# Reshaping a minibinder for a BolA family protein

Our target is a BolA family protein from Gammaproteobacteria: MNIEQMKDKLENALQLDECIVKGENGHFQVIAVSDIFTPLTRVKKQQLIYAVFVDEIATNAIHALTIKALTPAEWQKQKHFI

Our starting design is a minibinder of 63 residues: QNENEEKEKKIYNILIFIIRELTRLIRDIIENADGEDEEEIAKEIRAAIKFAIQLFREIVKKQ

Modelled complex:
């Protein structure tokens, strides 16, 4: 599975304003931006993203997944430093 | 090697993945804590452990 397929899968599963996927060789980083994260705890944000990729984790297509789940307000602050 | 050994290897690799991700999550909880709300920190850690167990079960179920 490549980063474009991961991005498409996330965007189909979740209501995202922005979705950035980086990485290779089973080590990926996801930056997901949406207001859906506002009421969620840190754990629940992780749970929501991991649930999308259960199959890829099970097949060992993903070895590591670093997740940044941001509100649009948080994204506006951070994107100027990225 | 037989089917049982391959399944055990896959389950072991899943467990390692889950432990690694859980460790990362617990570290994030602790590093972002103010230190005043030990009850809230404990609640988040319990939620992280529960999530890790649920995720493990889901992944193993697909094996």
């Amino acid at each position: 599975m490549n980063i474009e397929q991961m991005k498409d899968k996330l965007e189909n599963a979740l209501q995202l304003d922005e979705c950035i996927v980086k990485g290779e060789n089973g080590h990926f980083q996801v930056i997901a931006v949406s207001d859906i994260f506002t009421p969620l705890t840190r754990v629940k944000k992780q749970q929501l993203i991991y649930a999308v990729f259960v199959d890829e984790i099970a097949t060992n297509a993903i070895h590591a997944l670093t997740i940044k789940a941001l509100t649009p307000a948080e994204w506006q602050k951070q994107k100027h430093f990225i | 090697q037989n089917e049982n050994e391959e399944k055990e290897k896959k389950i072991y690799n899943i467990l390692i993945f889950i432990i690694r991700e859980l460790t990362r999550l617990i570290r994030d909880i602790i590093e972002n804590a103010d230190g005043e709300d030990e009850e809230e920190i404990a609640k988040e850690i319990r939620a992280a452990i529960k999530f890790a167990i649920q995720l493990f079960r889901e992944i193993v179920k697909k094996q």

Let's begin with the site. The binder lays two helices across a helical stretch of the target and its adjoining loop. At one end, the target's R42 meets the binder's D28 and E44. In the middle, the target's V43 and Y50 offer surfaces for packing, and toward the other end lie its V54, D55, I57 and A58.

Every structure and outcome here comes from computation, with nothing measured at the bench. Replacements are always in the binder, and each variant is built on the best design so far, which we call the template.

## 1. Position 25

We begin with L to F at position 25, and predicted binding is neither stronger nor weaker. Leucine rests against the target's V43 and Q46; phenylalanine keeps both and reaches R42. Elsewhere, contacts come and go, with the binder's I59 shifting from the target's I57 and A58 to V54. Gains and losses may simply cancel, and we keep leucine.

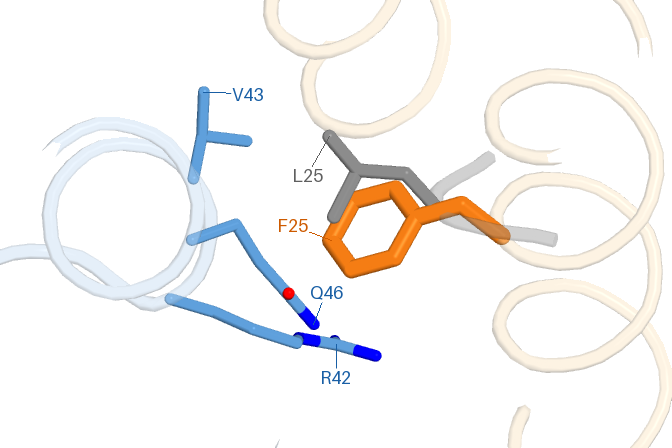
L to F at position 25, with the old side chain gray, the new one orange, and target R42, V43 and Q46 blue. In every panel, a dashed line is a polar contact in that particular model; the text follows the consensus of the predictions, so the two can differ.

## 2. Position 59

Applied to the template, I to W at position 59 disfavors predicted binding. Isoleucine, late in the second helix, sits against the target's I57 and A58. Tryptophan yields no reliable model of the complex, so we can only suspect that its ring is too bulky. The template stands.

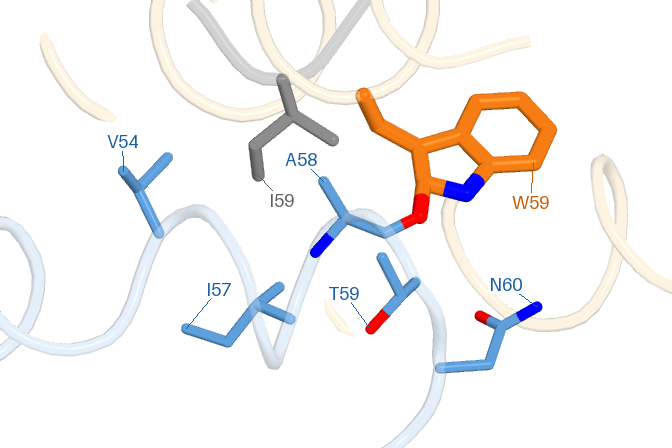
I to W at position 59, near target V54, I57 and A58.

## 3. Positions 48 and 55

Now take A to Q at position 48 with L to H at position 55: the pair seems to hurt modelled binding. In the template, A48 grazes the target's V43 and L55 leans on its Y50. The variant cannot be placed with confidence. Polar groups may suit these surfaces poorly, but either replacement could be responsible, and we keep neither.

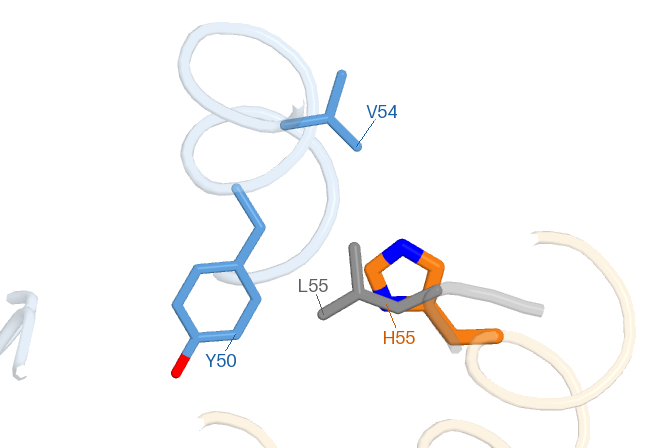
L to H at position 55, beside target Y50 and V54.

## 4. Position 51

With F to L at position 51, the binder is predicted to rank above the template. Leucine touches the same target residues as phenylalanine: V43, Q47 and Y50. The gains appear on the first helix, where the binder's F17 reaches the target's A64 and L65, and binder I29 meets target R42. Perhaps the smaller side chain lets both helices settle more snugly. This becomes our template.

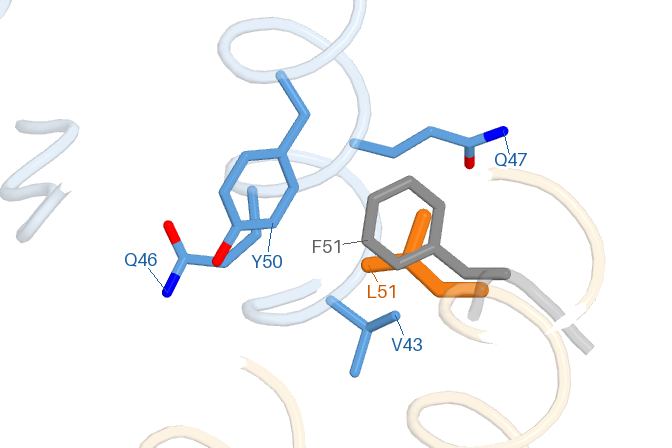
F to L at position 51, among target V43, Q46, Q47 and Y50.

## 5. Position 13

The next variant carries N to G at position 13, and is expected to bind about as well as the template. Asparagine lies against the target's loop residue N60, which glycine only brushes. That contact apparently contributes little, and we stay with asparagine.

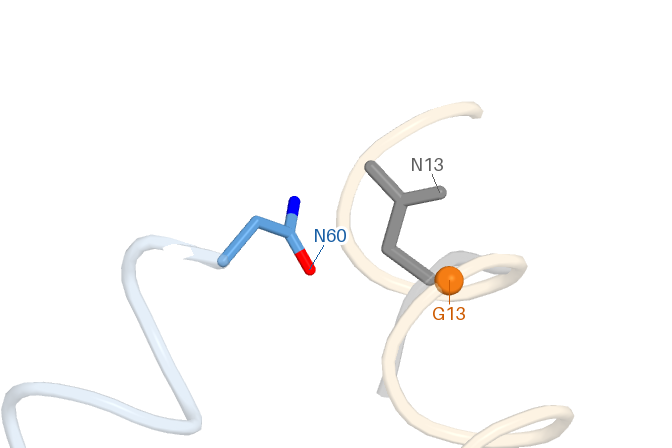
N to G at position 13, next to target N60.

## 6. Positions 51 and 58

Together, L to I at position 51 and E to Q at position 58 weaken computed binding. Isoleucine holds the target's V43 and Q47 but loses Y50, while position 58 skims target V54 either way. New contacts, including a hydrogen bond from binder Q54 to target Q47, do not make up the difference. Isoleucine's branching near the backbone may fit less well, although the pairing leaves that open. Both replacements are dropped.

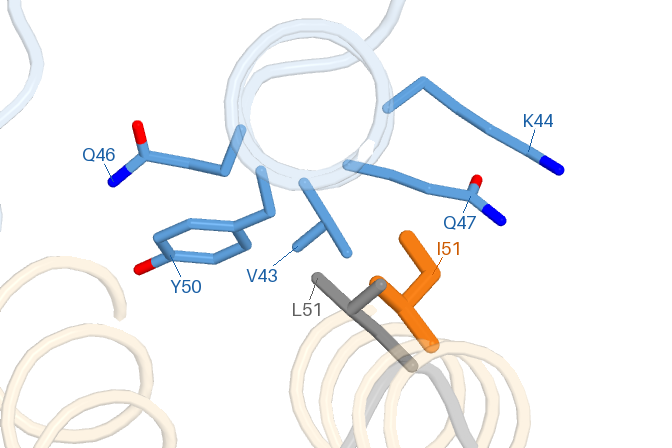
L to I at position 51, with target V43, Q47 and Y50.

## 7. Positions 17 and 51

What about F to I at position 17 with L to Y at position 51? They seem to hurt predicted binding badly. The binder's F17 spans the target's Y50, I57 and H63 through L65, and binder L51 also presses on Y50. No dependable pose emerges for the variant. Removing one ring and adding another plausibly disrupts this central packing, and we keep the template.

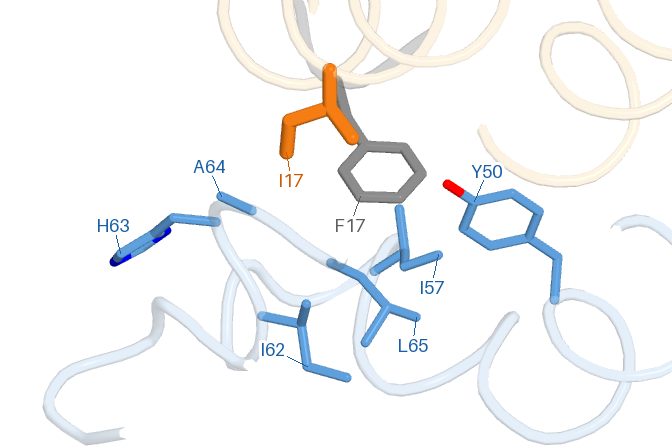
F to I at position 17, amid target Y50, I57, H63, A64 and L65.

## 8. Positions 10 and 21

With K to L at position 10 and E to Q at position 21, the predictions put the binder far above the template. Lysine has no lasting partner, whereas leucine settles against the target's T59 and N60. Glutamine keeps glutamate's hydrogen bonds to the target's Y50 and L65 backbone, and adds packing against L65. Nearby, binder F17 reaches target I62, binder R20 meets target A64, and binder R24 hydrogen-bonds to target T66.

Why might this work? Leucine supplies nonpolar surface, and a neutral amide is easier to bury than a carboxylate, and can donate hydrogen bonds as well as accept them. We cannot divide the credit, and both enter the template.

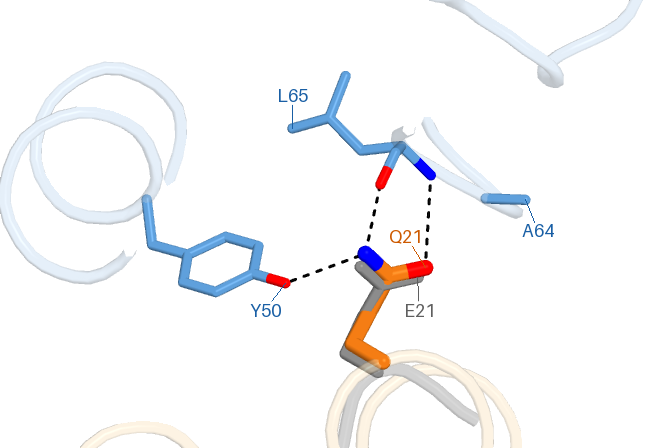
E to Q at position 21, alongside target Y50, A64 and L65.

## 9. Position 46

Built with R to E at position 46, the next variant has much the same predicted affinity. Neither side chain engages the target steadily from this spot on the second helix, which probably explains why even a charge reversal passes unnoticed. Arginine stays.

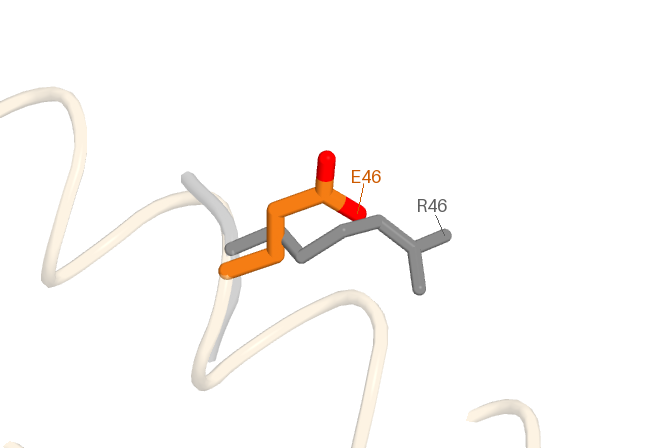
R to E at position 46, with no target residue near enough to draw.

## 10. Positions 24 and 25

Applied together, R to E at position 24 and L to H at position 25 strongly disfavor modelled binding. Glutamate gives up arginine's hydrogen bond to the target's T66. Histidine loses leucine's packing against the target's V43 and Q46, and hardly reaches R42. The binder's F17, Q21 and D28 lose contacts too, suggesting that much of the first helix loosens. We keep neither replacement.

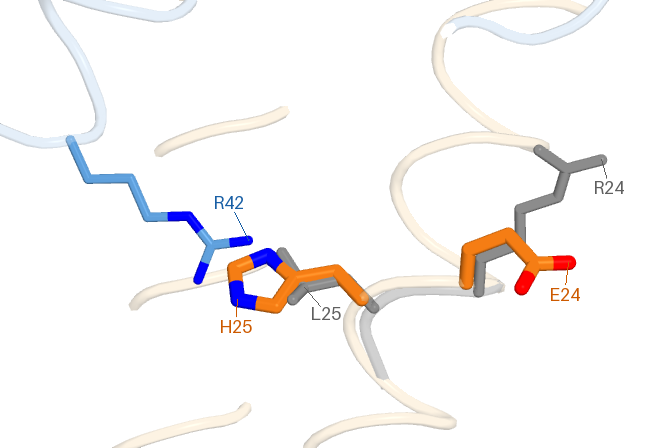
R to E at position 24 and L to H at position 25, near target R42, with the old binder overlaid on the new pose.

## 11. Position 47

Next is A to F at position 47, which appears very costly to computed binding. Both residues contact the target's V43, so the ring finds no new partner. Meanwhile, binder F17 loses target I62, and binder D28 stops packing against target R42. The added bulk may prop the proteins apart, and alanine remains.

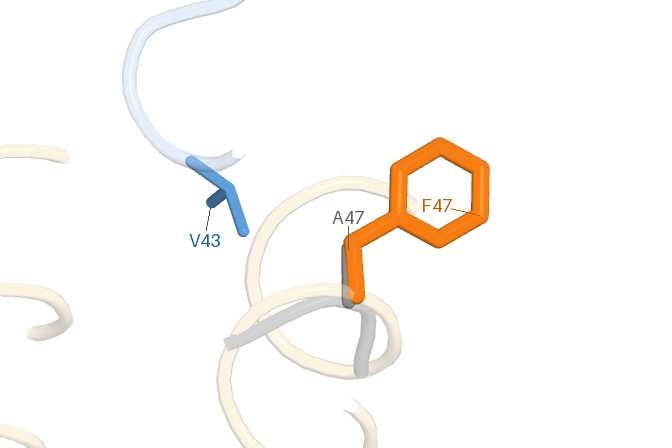
A to F at position 47, beside target V43.

## 12. Positions 32 and 63

With N to D at position 32 and Q to G at position 63, the binder is expected to rank below the template. Aspartate trades a backbone hydrogen bond to the target's R42 for packing and a salt bridge, but the binder's D28 loses its own bridge to that arginine. At the chain's end, glycine gives up glutamine's hydrogen bond to the target's A58 backbone. We may just be moving a salt bridge while releasing an anchor. The template is unchanged.

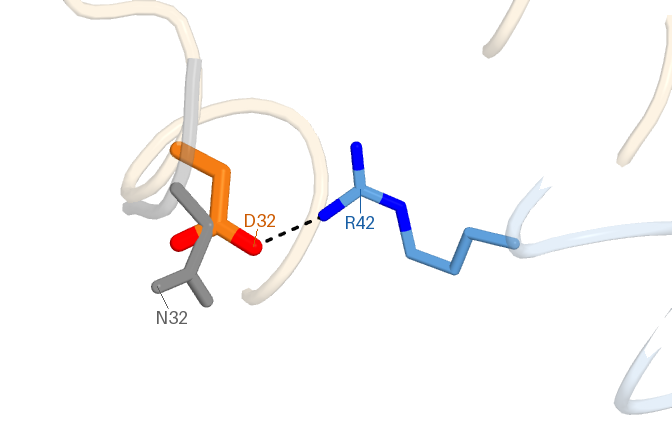
N to D at position 32, next to target R42.

## 13. Positions 20 and 55

The variant with R to I at position 20 and L to Y at position 55 is predicted to be much the weaker binder. Arginine hydrogen-bonds to the target's H63 backbone and rests on A64; isoleucine does neither. Tyrosine keeps leucine's contact with the target's Y50, bonds to its backbone, and reaches V54 and I57. Yet the binder's F17, Q21 and D28 all lose packing. The missing arginine, crowding by tyrosine, or both could be responsible, and we discard the pair.

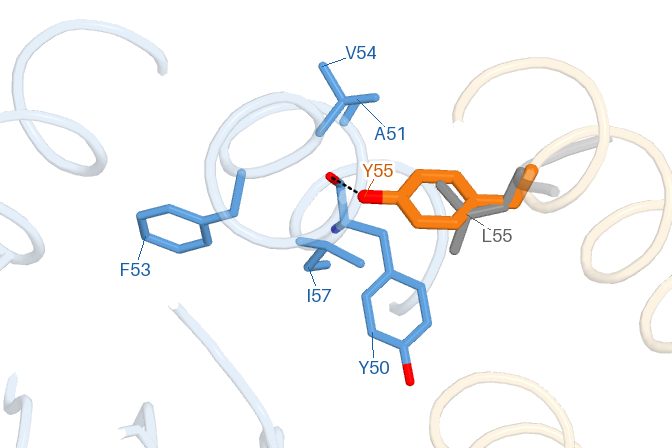
L to Y at position 55, with target Y50, V54 and I57.

## 14. Positions 10 and 51

In combination, L to F at position 10 and L to Y at position 51 sharply reduce predicted binding. Position 10 moves from the target's T59 and N60 to A58. Position 51 retains the target's Q47 and Y50 but loses V43 and Q46, and the binder's Q63 loses its hydrogen bond. The rings may fit less closely than the leucines, though neither is tested alone here. Both leucines stay.

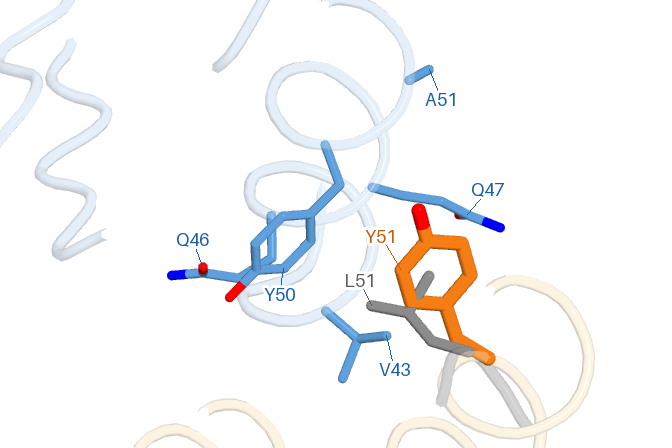
L to Y at position 51, among target V43, Q46, Q47 and Y50.

## 15. Positions 21 and 36

Consider Q to K at position 21 with E to Q at position 36: modelled binding seems to suffer greatly. The binder's Q21 hydrogen-bonds to the target's Y50 and L65, while loop residue E36 only grazes target R42. The variant has no trustworthy pose to inspect. A long, charged side chain in the middle of the interface is the likelier cause, but that is inference. We retain the template.

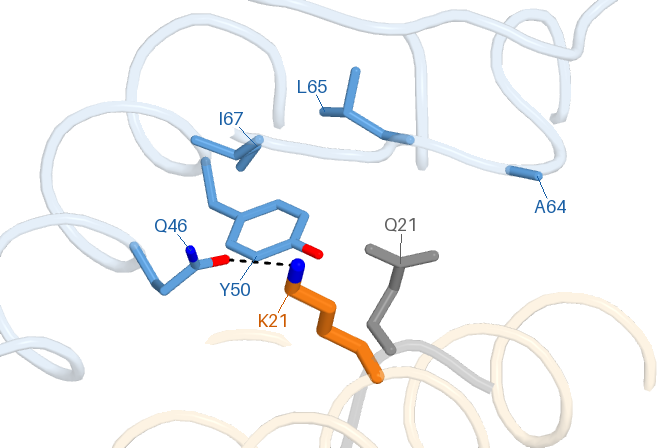
Q to K at position 21, near target Q46, Y50 and L65.

## 16. Position 25

With L to Y at position 25, the binder falls far below the template in predicted affinity. Leucine covers the target's V43 and Q46; with tyrosine, the binder's placement becomes uncertain. Remember that phenylalanine is tolerated here in the starting design, so size alone is an incomplete explanation. The hydroxyl may be hard to bury, or the present template may leave less room. We keep leucine.

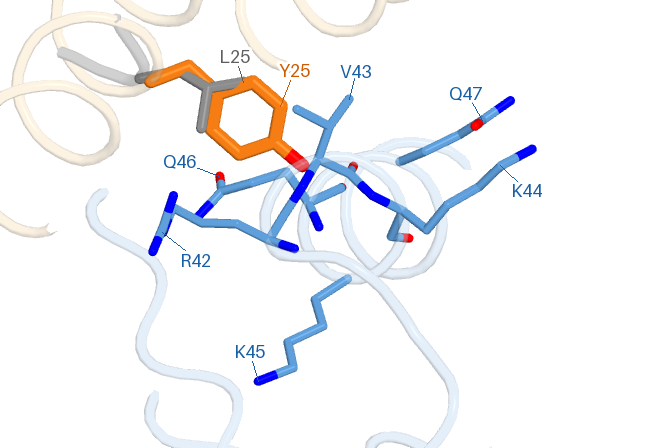
L to Y at position 25, overlaid on the earlier design's pose, with target R42, V43 and Q46.

## 17. Position 59

Built with I to A at position 59, this variant is the stronger binder by prediction. Alanine keeps the target's A58 but lets go of I57, which the binder's L55 now picks up; binder E58 slips off target V54. Taken with the tryptophan result, this suggests that a small side chain lets the helix lie closer. Alanine joins the template.

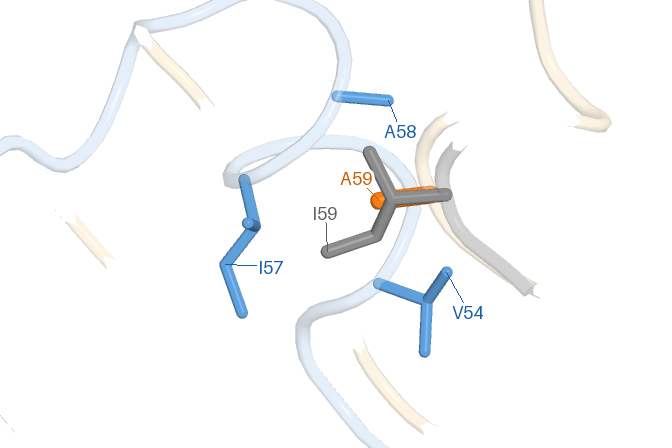
I to A at position 59, beside target V54, I57 and A58.

## 18. Position 17

Applied to that template, F to Q at position 17 heavily disfavors computed binding. The ring lies against the target's Y50, I57, I62, H63 and A64. Glutamine abandons them all to touch and hydrogen-bond with the target's N60, and the binder's L10, N13 and R20 lose contacts as well. New polar links to target R42 apparently cannot substitute for that broad packing. Phenylalanine stays.

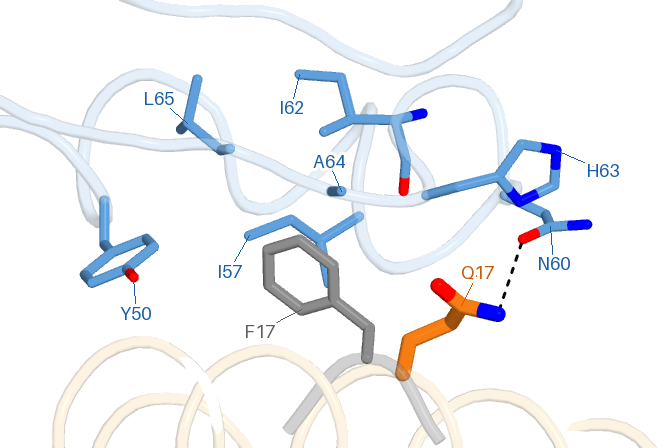
F to Q at position 17, with target Y50, I57, N60, I62, H63 and A64.

## What this target wants

The best design is variant 17, predicted to bind far better than the start, with a confidently modelled interface. It carries K to L at position 10, E to Q at position 21, F to L at position 51 and I to A at position 59.

Here is its sequence: QNENEEKEKLIYNILIFIIRQLTRLIRDIIENADGEDEEEIAKEIRAAIKLAIQLFREAVKKQ

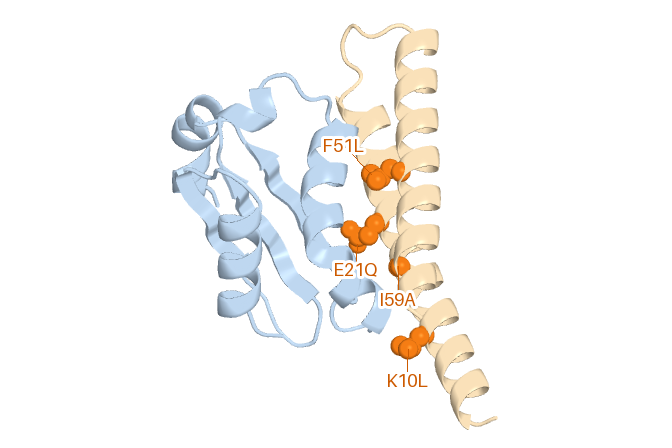
The whole final complex, with the target pale blue, the binder pale orange, and side chains that differ from the start as orange spheres.

The predictions favor a nonpolar core around the target's Y50. On the binder, that means an aromatic ring at position 17 and leucines at 51 and 55, with leucine or perhaps phenylalanine at 25. Where the second helix passes the target's V43 and A58, they favor alanine at binder positions 47 and 59.

Along the target's loop and strand, they favor the binder's L10 and neutral Q21, introduced as a pair, with R20 and R24 supplying hydrogen bonds. At the edges, the best model pairs binder D28 and E44 with target R42, binder K62 with target D55, and binder Q63 with the target's A58 backbone, though none of these polar contacts is tested alone. Binder positions 13 and 46 appear more forgiving.

The clearest things to avoid are large rings at 47 or 59, tyrosine at 25, and a polar side chain such as glutamine at 17. Paired replacements also caution against lysine at 21 and tyrosine at 51 or 55. Overall, the predictions favor side chains that let both helices sit against the target together, even when a larger residue would touch more of it locally.